# Mutating a minibinder against a Lachnospiraceae bacterium alpha/beta hydrolase

Target sequence: MEETKEKYAVFFPGIGYHKDKPLLYYSSRLLQTYGYQNHFIQYHDLPQKVKGDEEMMKKAFQIAFTQAVEQLEAVDFNRFKEIIFVGKSIGTVVAAKYVEDFKIRARQIWYTPVERTFSFAGVDADKNIISFLGDADNWSDVERDKQMAEEKGIRQYMYPDSNHSLETDDVIKNIEIIRDVMDKTKGFIK

Starting binder sequence: MSKFAREFLKLTAGLDTGAKETRKEIRAFLKKNRKEVSKLNPNTRADRLIQRLADELEEEEEEE

Co-folded model of the target and the binder:
């Protein structure tokens, strides 16, 4: 009876970083608060031990991207006035590649992007992308990621001593980091 | 999604499809599979992407 919501969000998880983990859980709840209809990509049969193995990481990306395309086939993105893609780690590469290949008018939230993610940042990345990265993240060359964000004008927030989950060895500090990340995410969503 | 579309997406997943060297590799793949390209289904997003790239690459070759 009522029209469907005019705001749509797609979540692209990482390998082993699922929708119930803090970055994806809280950002999905924020998007719901702002009226977004959330769609979570669910990967199947991904290689699981890919850190430091370029060939296995490439295979994981190929499988994840293909599955995301299949799972989004029924979505008509033209019916939505606002679209946000939220990625975690390898999921940021999937999201960015999807936006680039299929010309989706979507803003993007990148939680712990990797070097390859920046290859797919399109025009107006300074307006359409917000990024969050830990300076102790050993899944990518953090200094190179900083340089690429600067070159493209991407708003990227860096967190000291934080790993690929934006976590330190101090649980209370991790809660403070999540609060700050969600404050900035909230400002981007508005 | 067809087996051909799935193979194409895997081939191009890590590639910038706008880069000159990438487009040469895609062109070679599409020429090798021209029978499958002739069967593309315009009702799927993957097939529309493949068709768009095939059309663009043919136009580029003719202009050069």
């Amino acid at each position: 009876m009522e029209e469907t919501k005019e705001k749509y969000a797609v979540f692209f998880p990482g390998i082993g970083y699922h929708k119930d983990k803090p970055l994806l859980y809280y950002s999905s709840r924020l998007l719901q608060t702002y009226g977004y209809q959330n769609h979570f990509i669910q990967y199947h049969d991904l290689p699981q031990k890919v850190k430091g193995d370029e060939e296995m990481m490439k295979k994981a990306f190929q499988i994840a991207f293909t599955q995301a395309v299949e799972q989004l086939e029924a979505v008509d993105f033209n019916r939505f006035k606002e679209i946000i893609f939220v990625g975690k780690s390898i999921g940021t590469v999937v999201a960015a590649k999807y936006v680039e290949d299929f010309k989706i008018r979507a803003r993007q939230i990148w939680y712990t992007p990797v070097e390859r993610t920046f290859s797919f940042a399109g025009v107006d990345a300074d307006k359409n992308i917000i990024s969050f990265l830990g300076d102790a993240d050993n899944w990518s060359d953090v200094e190179r990621d900083k340089q690429m964000a600067e070159e493209k004008g991407i708003r990227q927030y860096m967190y000291p001593d934080s790993n690929h989950s934006l976590e330190t060895d101090d649980v209370i500090k991790n809660i403070e980091i999540i609060r700050d990340v969600m404050d900035k995410t909230k400002g981007f969503i508005k | 999604m067809s087996k051909f579309a799935r193979e194409f997406l895997k081939l191009t997943a890590g590639l910038d499809t706008g880069a000159k060297e990438t487009r040469k590799e895609i062109r070679a793949f599409l020429k090798k599979n021209r029978k499958e390209v002739s069967k593309l289904n315009p009702n799927t997003r993957a097939d529309r992407l493949i068709q768009r790239l095939a059309d663009e690459l043919e136009e580029e070759e003719e202009e050069e």

All structures and effects described here are model predictions, and none has been tested experimentally.

## Step 1

Does the A13M variant gain or lose predicted affinity relative to the starting binder, our first reference?

It loses affinity. Binder Ala13, in helix 1, nestles against the target's Phe61, Gln62 and Phe65. Methionine gives up Phe65, suggesting that a longer side chain fits poorly here.

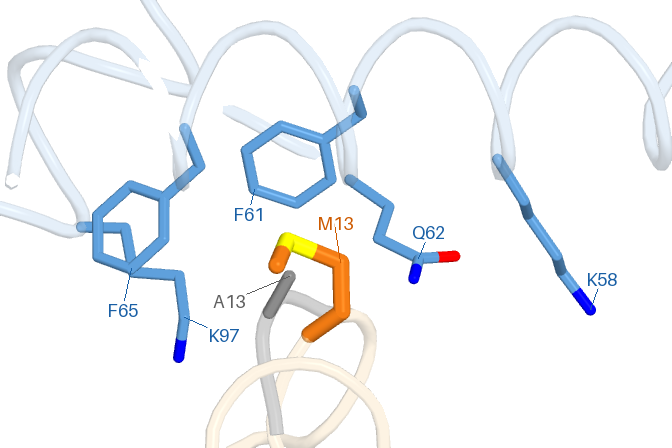
A13M near target Phe61, Gln62 and Phe65, with the old side chain gray, the new one orange and target residues blue. Dashes in these pictures mark polar contacts in a single prediction; the text counts only contacts that most of the models share.

## Step 2

How does L9S change predicted affinity?

It lowers it sharply. Leu9 in binder helix 1 rests against target Thr66 and Val69, and with serine the binder cannot be placed reliably. A small polar group probably cannot replace this hydrophobic anchor.

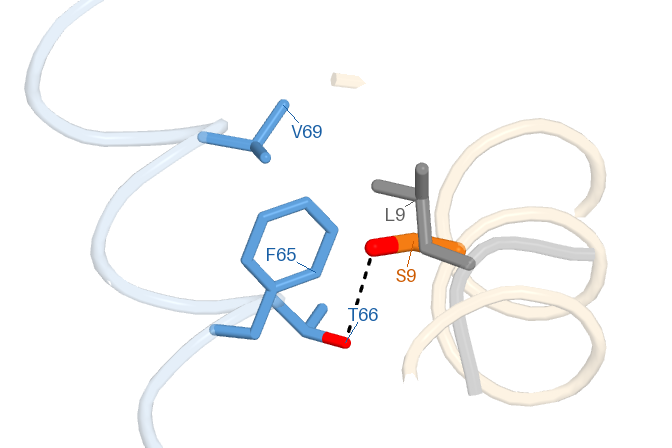
L9S beside target Phe65, Thr66 and Val69.

## Step 3

Would N43Y/R45L/L49I tighten or loosen the modelled grip?

Loosen it greatly, leaving no dependable binding arrangement. In binder helix 4, Arg45 hydrogen-bonds to target Tyr98 and the backbone of Leu72 and Val75, which leucine's side chain cannot do. That is a plausible cause, but Leu49, against target Asp101 and Phe102, and the peripheral loop residue Asn43 also change.

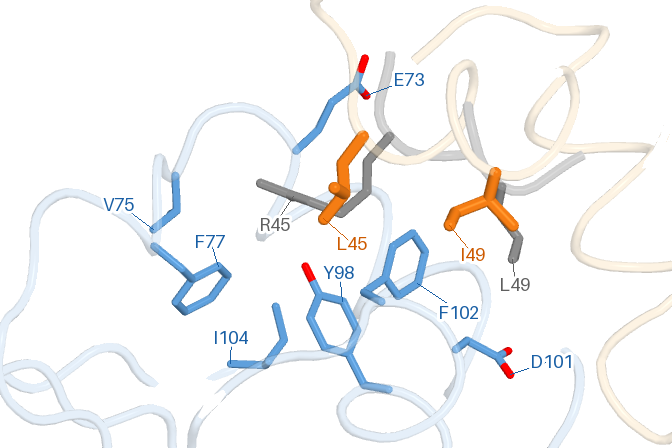
R45L/L49I near target Val75, Tyr98, Asp101 and Phe102.

## Step 4

How is R52E expected to compare with the reference?

It underperforms. Arg52 in binder helix 4 lies near the positive target Lys103, so a negative charge looks attractive. Yet arginine hydrogen-bonds to the backbone of target Asp101, while glutamate makes no lasting contact. That bond apparently outweighs the repulsion.

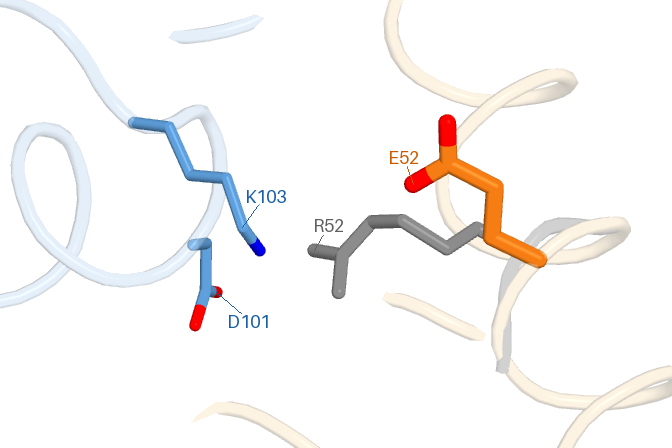
R52E beside target Asp101 and Lys103.

## Step 5

Is the R52W variant predicted to bind more strongly?

No, more weakly. Tryptophan also fails to engage the target, and binder Leu49 loses contact with target Asp101. Bulk seems no substitute for arginine's flexible reach and hydrogen bonding.

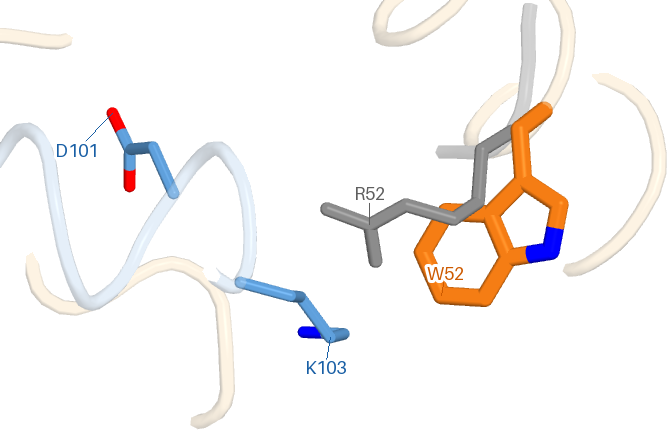
R52W with target Asp101 and Lys103.

## Step 6

If the binder carried D16P, would its computed binding get stronger?

Yes, and this variant becomes the reference. Asp16, in the binder loop after helix 1, only grazes target Phe120, whereas proline settles against Ser119 and Phe120. Its nonpolar ring probably suits the aromatic surface and may also stiffen the loop.

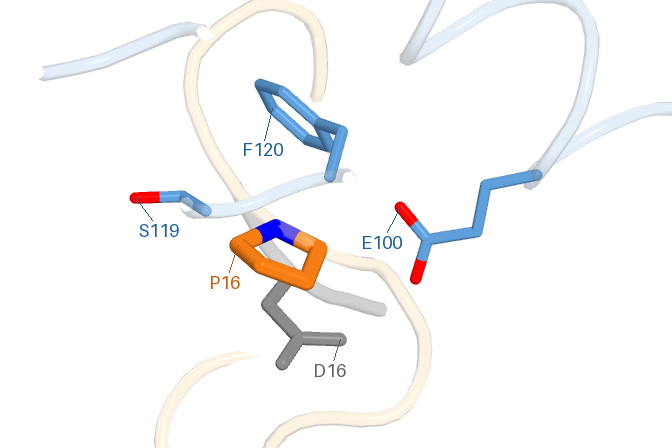
D16P near target Ser119 and Phe120.

## Step 7

Does L15Y/T44D/A46M gain or lose predicted affinity?

It loses affinity. Binder Tyr15 keeps the loop's backbone bond to target Lys97, and Met46 in helix 4 reaches target Phe102. However, Asp44 brings a negative charge near target Glu73, and the backbone bonds from binder Lys10 to Gln62 and binder Arg45 to Glu73 disappear. Repulsion may contribute, though no mutation is isolated.

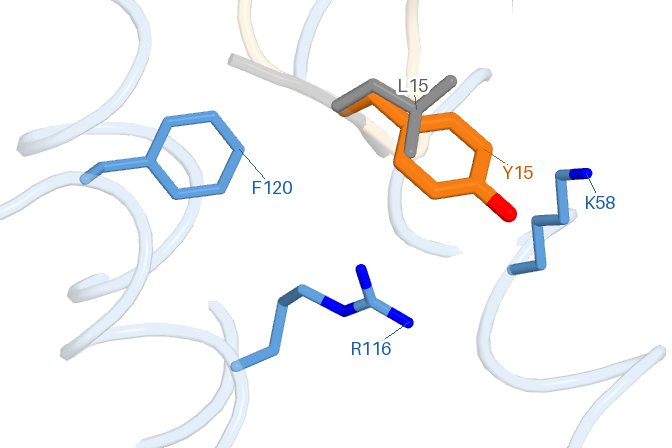
L15Y near target Lys58, Arg116 and Phe120.

## Step 8

What does L15S/P16E do to modelled affinity?

It lowers it. In the binder loop, Ser15 preserves the backbone bond to target Lys97, but Glu16 touches only Ser119, losing Phe120. This fits a preference for proline over an acidic residue, although removing Leu15 could also matter.

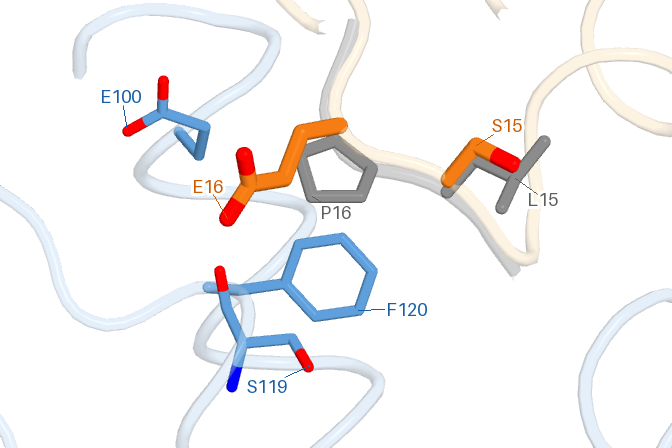
L15S/P16E near target Glu100, Ser119 and Phe120.

## Step 9

Would R6K tighten or loosen the predicted grip?

Neither, likely, so Arg6 stays. Lysine in binder helix 1 keeps the salt bridge to target Glu70 while dropping arginine's contact with Thr66. Positive charge seems to be what counts.

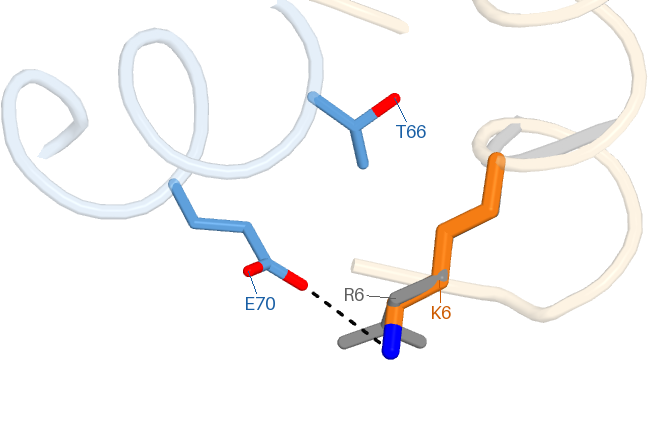
R6K beside target Thr66 and Glu70.

## Step 10

How should K10T/T17I fare against the reference, according to the predictions?

It outperforms the reference and replaces it. Thr10 in binder helix 1 retains the backbone bond to target Gln62 and also leans against that residue. In the loop, Ile17 fits against target Asp101, which Thr17 merely brushed, and binder Arg52 gains contact with Lys103. Closer packing may explain the gain, but the credit cannot be divided.

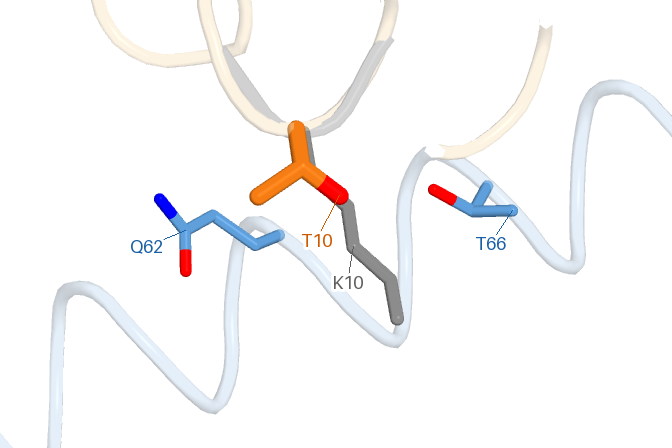
K10T near target Gln62 and Thr66.

## Step 11

Is G14K/L49F predicted to bind more strongly?

No, it appears weaker. Binder Gly14 makes a backbone hydrogen bond to target Arg116, which Lys14 loses, perhaps because both side chains are positive. Nearby, binder Leu15 loses its bond to Lys97 and Pro16 leaves Phe120. Phe49 keeps leucine's target partners, Asp101 and Phe102, so the visible damage centres on the loop.

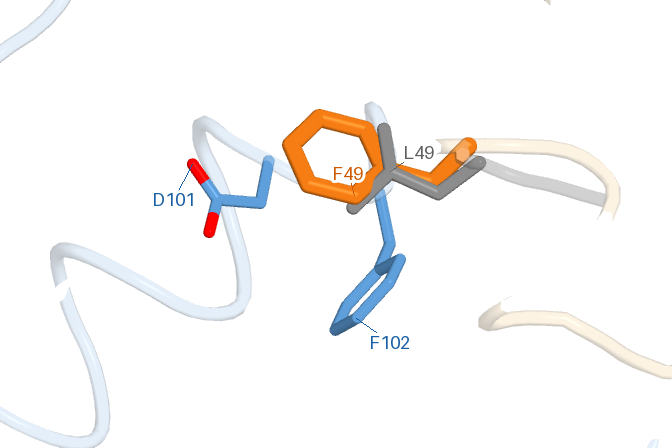
L49F beside target Asp101 and Phe102.

## Step 12

With L49S/R52I, would computed binding get stronger?

No, it would weaken considerably. Binder Ser49 still touches target Phe102 but not Asp101, and Ile52 loses both the bond to Asp101 and the contact with Lys103. These shorter side chains probably leave this stretch of helix 4 poorly attached.

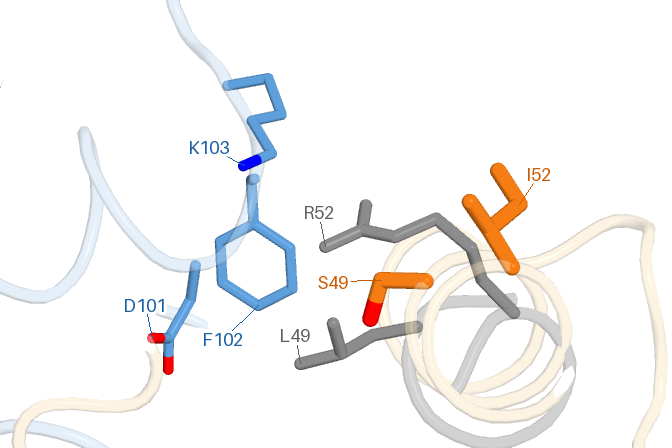
L49S/R52I near target Asp101, Phe102 and Lys103.

## Step 13

Does L15I/I17Q/R45Q gain or lose predicted affinity?

It loses a great deal, and the binder's placement becomes uncertain. Binder Gln45 is shorter than arginine and uncharged, so it may not reach the target backbone at Leu72 and Val75. The loop residues that met target Lys97 and Asp101 change too, so the cause remains open.

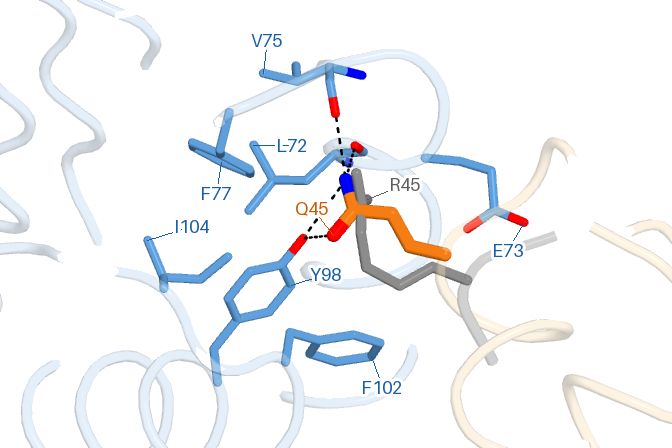
R45Q among target Leu72, Glu73, Val75 and Tyr98.

## Step 14

How does K3S/T44S/L49F change expected affinity?

It lowers it sharply. Binder position 3 stays off the interface, Ser44 gains a hydrogen bond to target Glu73, and Phe49 keeps its partners. Elsewhere, some contacts form, but binder Thr12, Pro16 and Ile17 let go of target Lys97, Phe120 and Asp101, respectively. Both Phe49 variants thus disturb the loop, which casts suspicion on that mutation, though the contacts hardly explain so large a drop.

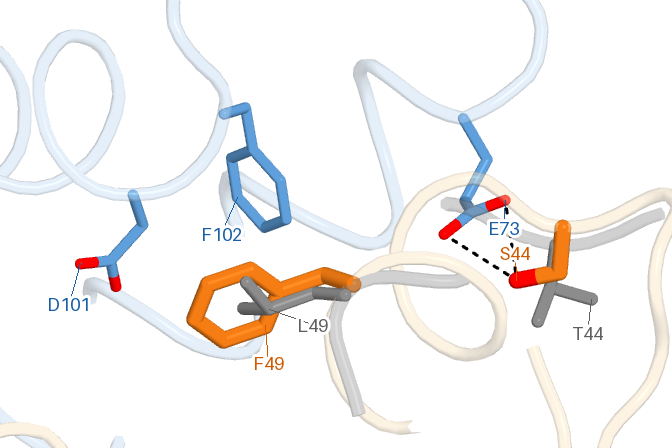
T44S/L49F near target Glu73, Asp101 and Phe102.

## Step 15

Would T12I/G14L/R45K tighten or loosen the modelled grip?

Tighten it, giving a new reference. Binder Leu14 keeps glycine's backbone bond to target Arg116 and adds side-chain contact with Lys58, Phe61 and Arg116. Binder Ile12 preserves the backbone bond to Lys97. Lys45 gives up target Leu72, Phe77 and Tyr98 but holds Glu73, Val75 and Phe102. Leucine's added hydrophobic surface is a plausible source of the gain, though it is never tested alone.

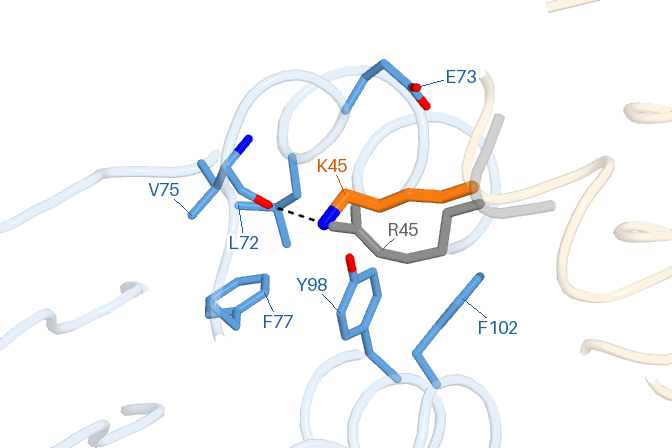
R45K among target Glu73, Val75, Tyr98 and Phe102.

## Step 16

How is R6K/L14F/A46V predicted to compare with the reference?

It underperforms. Binder Lys6 keeps the salt bridge to target Glu70, and position 46 remains marginal. Phe14 touches the same target residues as leucine but loses the backbone bond to Arg116, while binder Leu9 loses Phe65. Since R6K alone was neutral earlier, the bulky ring is the likelier cause.

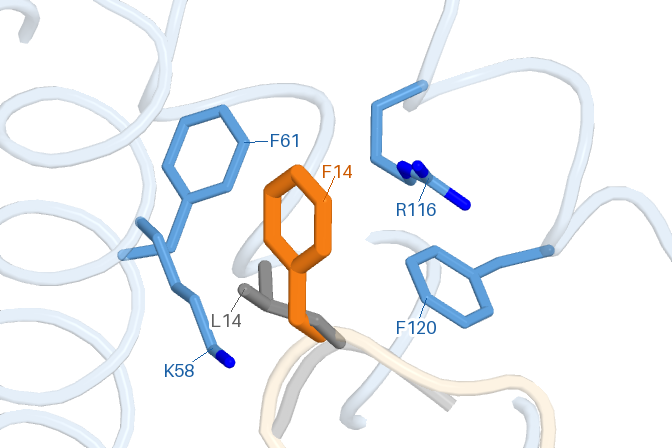
L14F near target Lys58, Phe61 and Arg116.

## Step 17

Is A13Y predicted to bind more strongly?

No, more weakly. Binder Tyr13 reaches target Lys58 and Phe61 but, like methionine, abandons Phe65. Binder Leu9 also loses Phe65, and the backbone bonds from Thr10 to Gln62 and Leu14 to Arg116 break. Despite a new hydrogen bond between Thr10 and Gln62, the large side chain probably unseats helix 1.

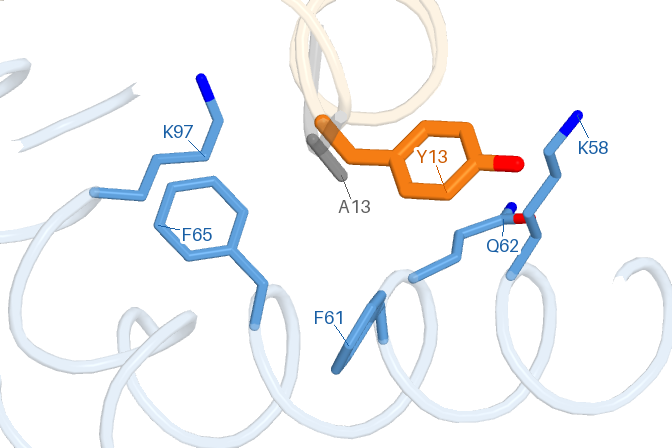
A13Y near target Lys58, Phe61, Gln62 and Phe65.

## The resulting design

The best design is the reference from step 15, carrying K10T/T12I/G14L/D16P/T17I/R45K. It is predicted to bind far better than the start, with a confidently modelled interface.

Final binder sequence: MSKFAREFLTLIALLPIGAKETRKEIRAFLKKNRKEVSKLNPNTKADRLIQRLADELEEEEEEE

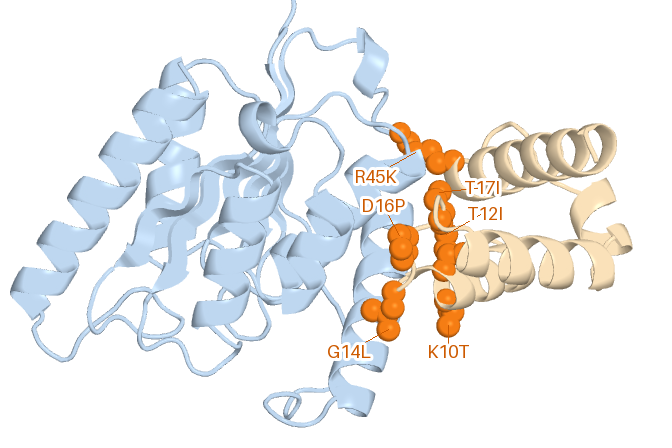
The final complex, with the target pale blue, the binder pale orange and side chains that differ from the start as orange spheres.

On binder helix 1, the predictions favor a positive residue at 6 facing target Glu70, hydrophobic Leu9 against Phe65, Thr66 and Val69, and a small alanine at 13. In the loop they favor proline at 16 against target Phe120. Leu14 and Ile17 add nonpolar contact, though each arrives alongside other mutations. Backbone bonds from binder positions 10, 12, 14 and 15 to target Gln62, Lys97 and Arg116 appear worth preserving.

On helix 4, the predictions favor a long, positive side chain at 45 reaching the target backbone at Val75, leucine at 49 against Asp101 and Phe102, and arginine at 52 bonding to the backbone of Asp101. They argue against serine at 9, bulk at 13 and replacing Arg52. More tentatively, since these come from combined mutations, they disfavor lysine or phenylalanine at 14, acidic residues at 16 or 44, neutral residues at 45 and replacing Leu49.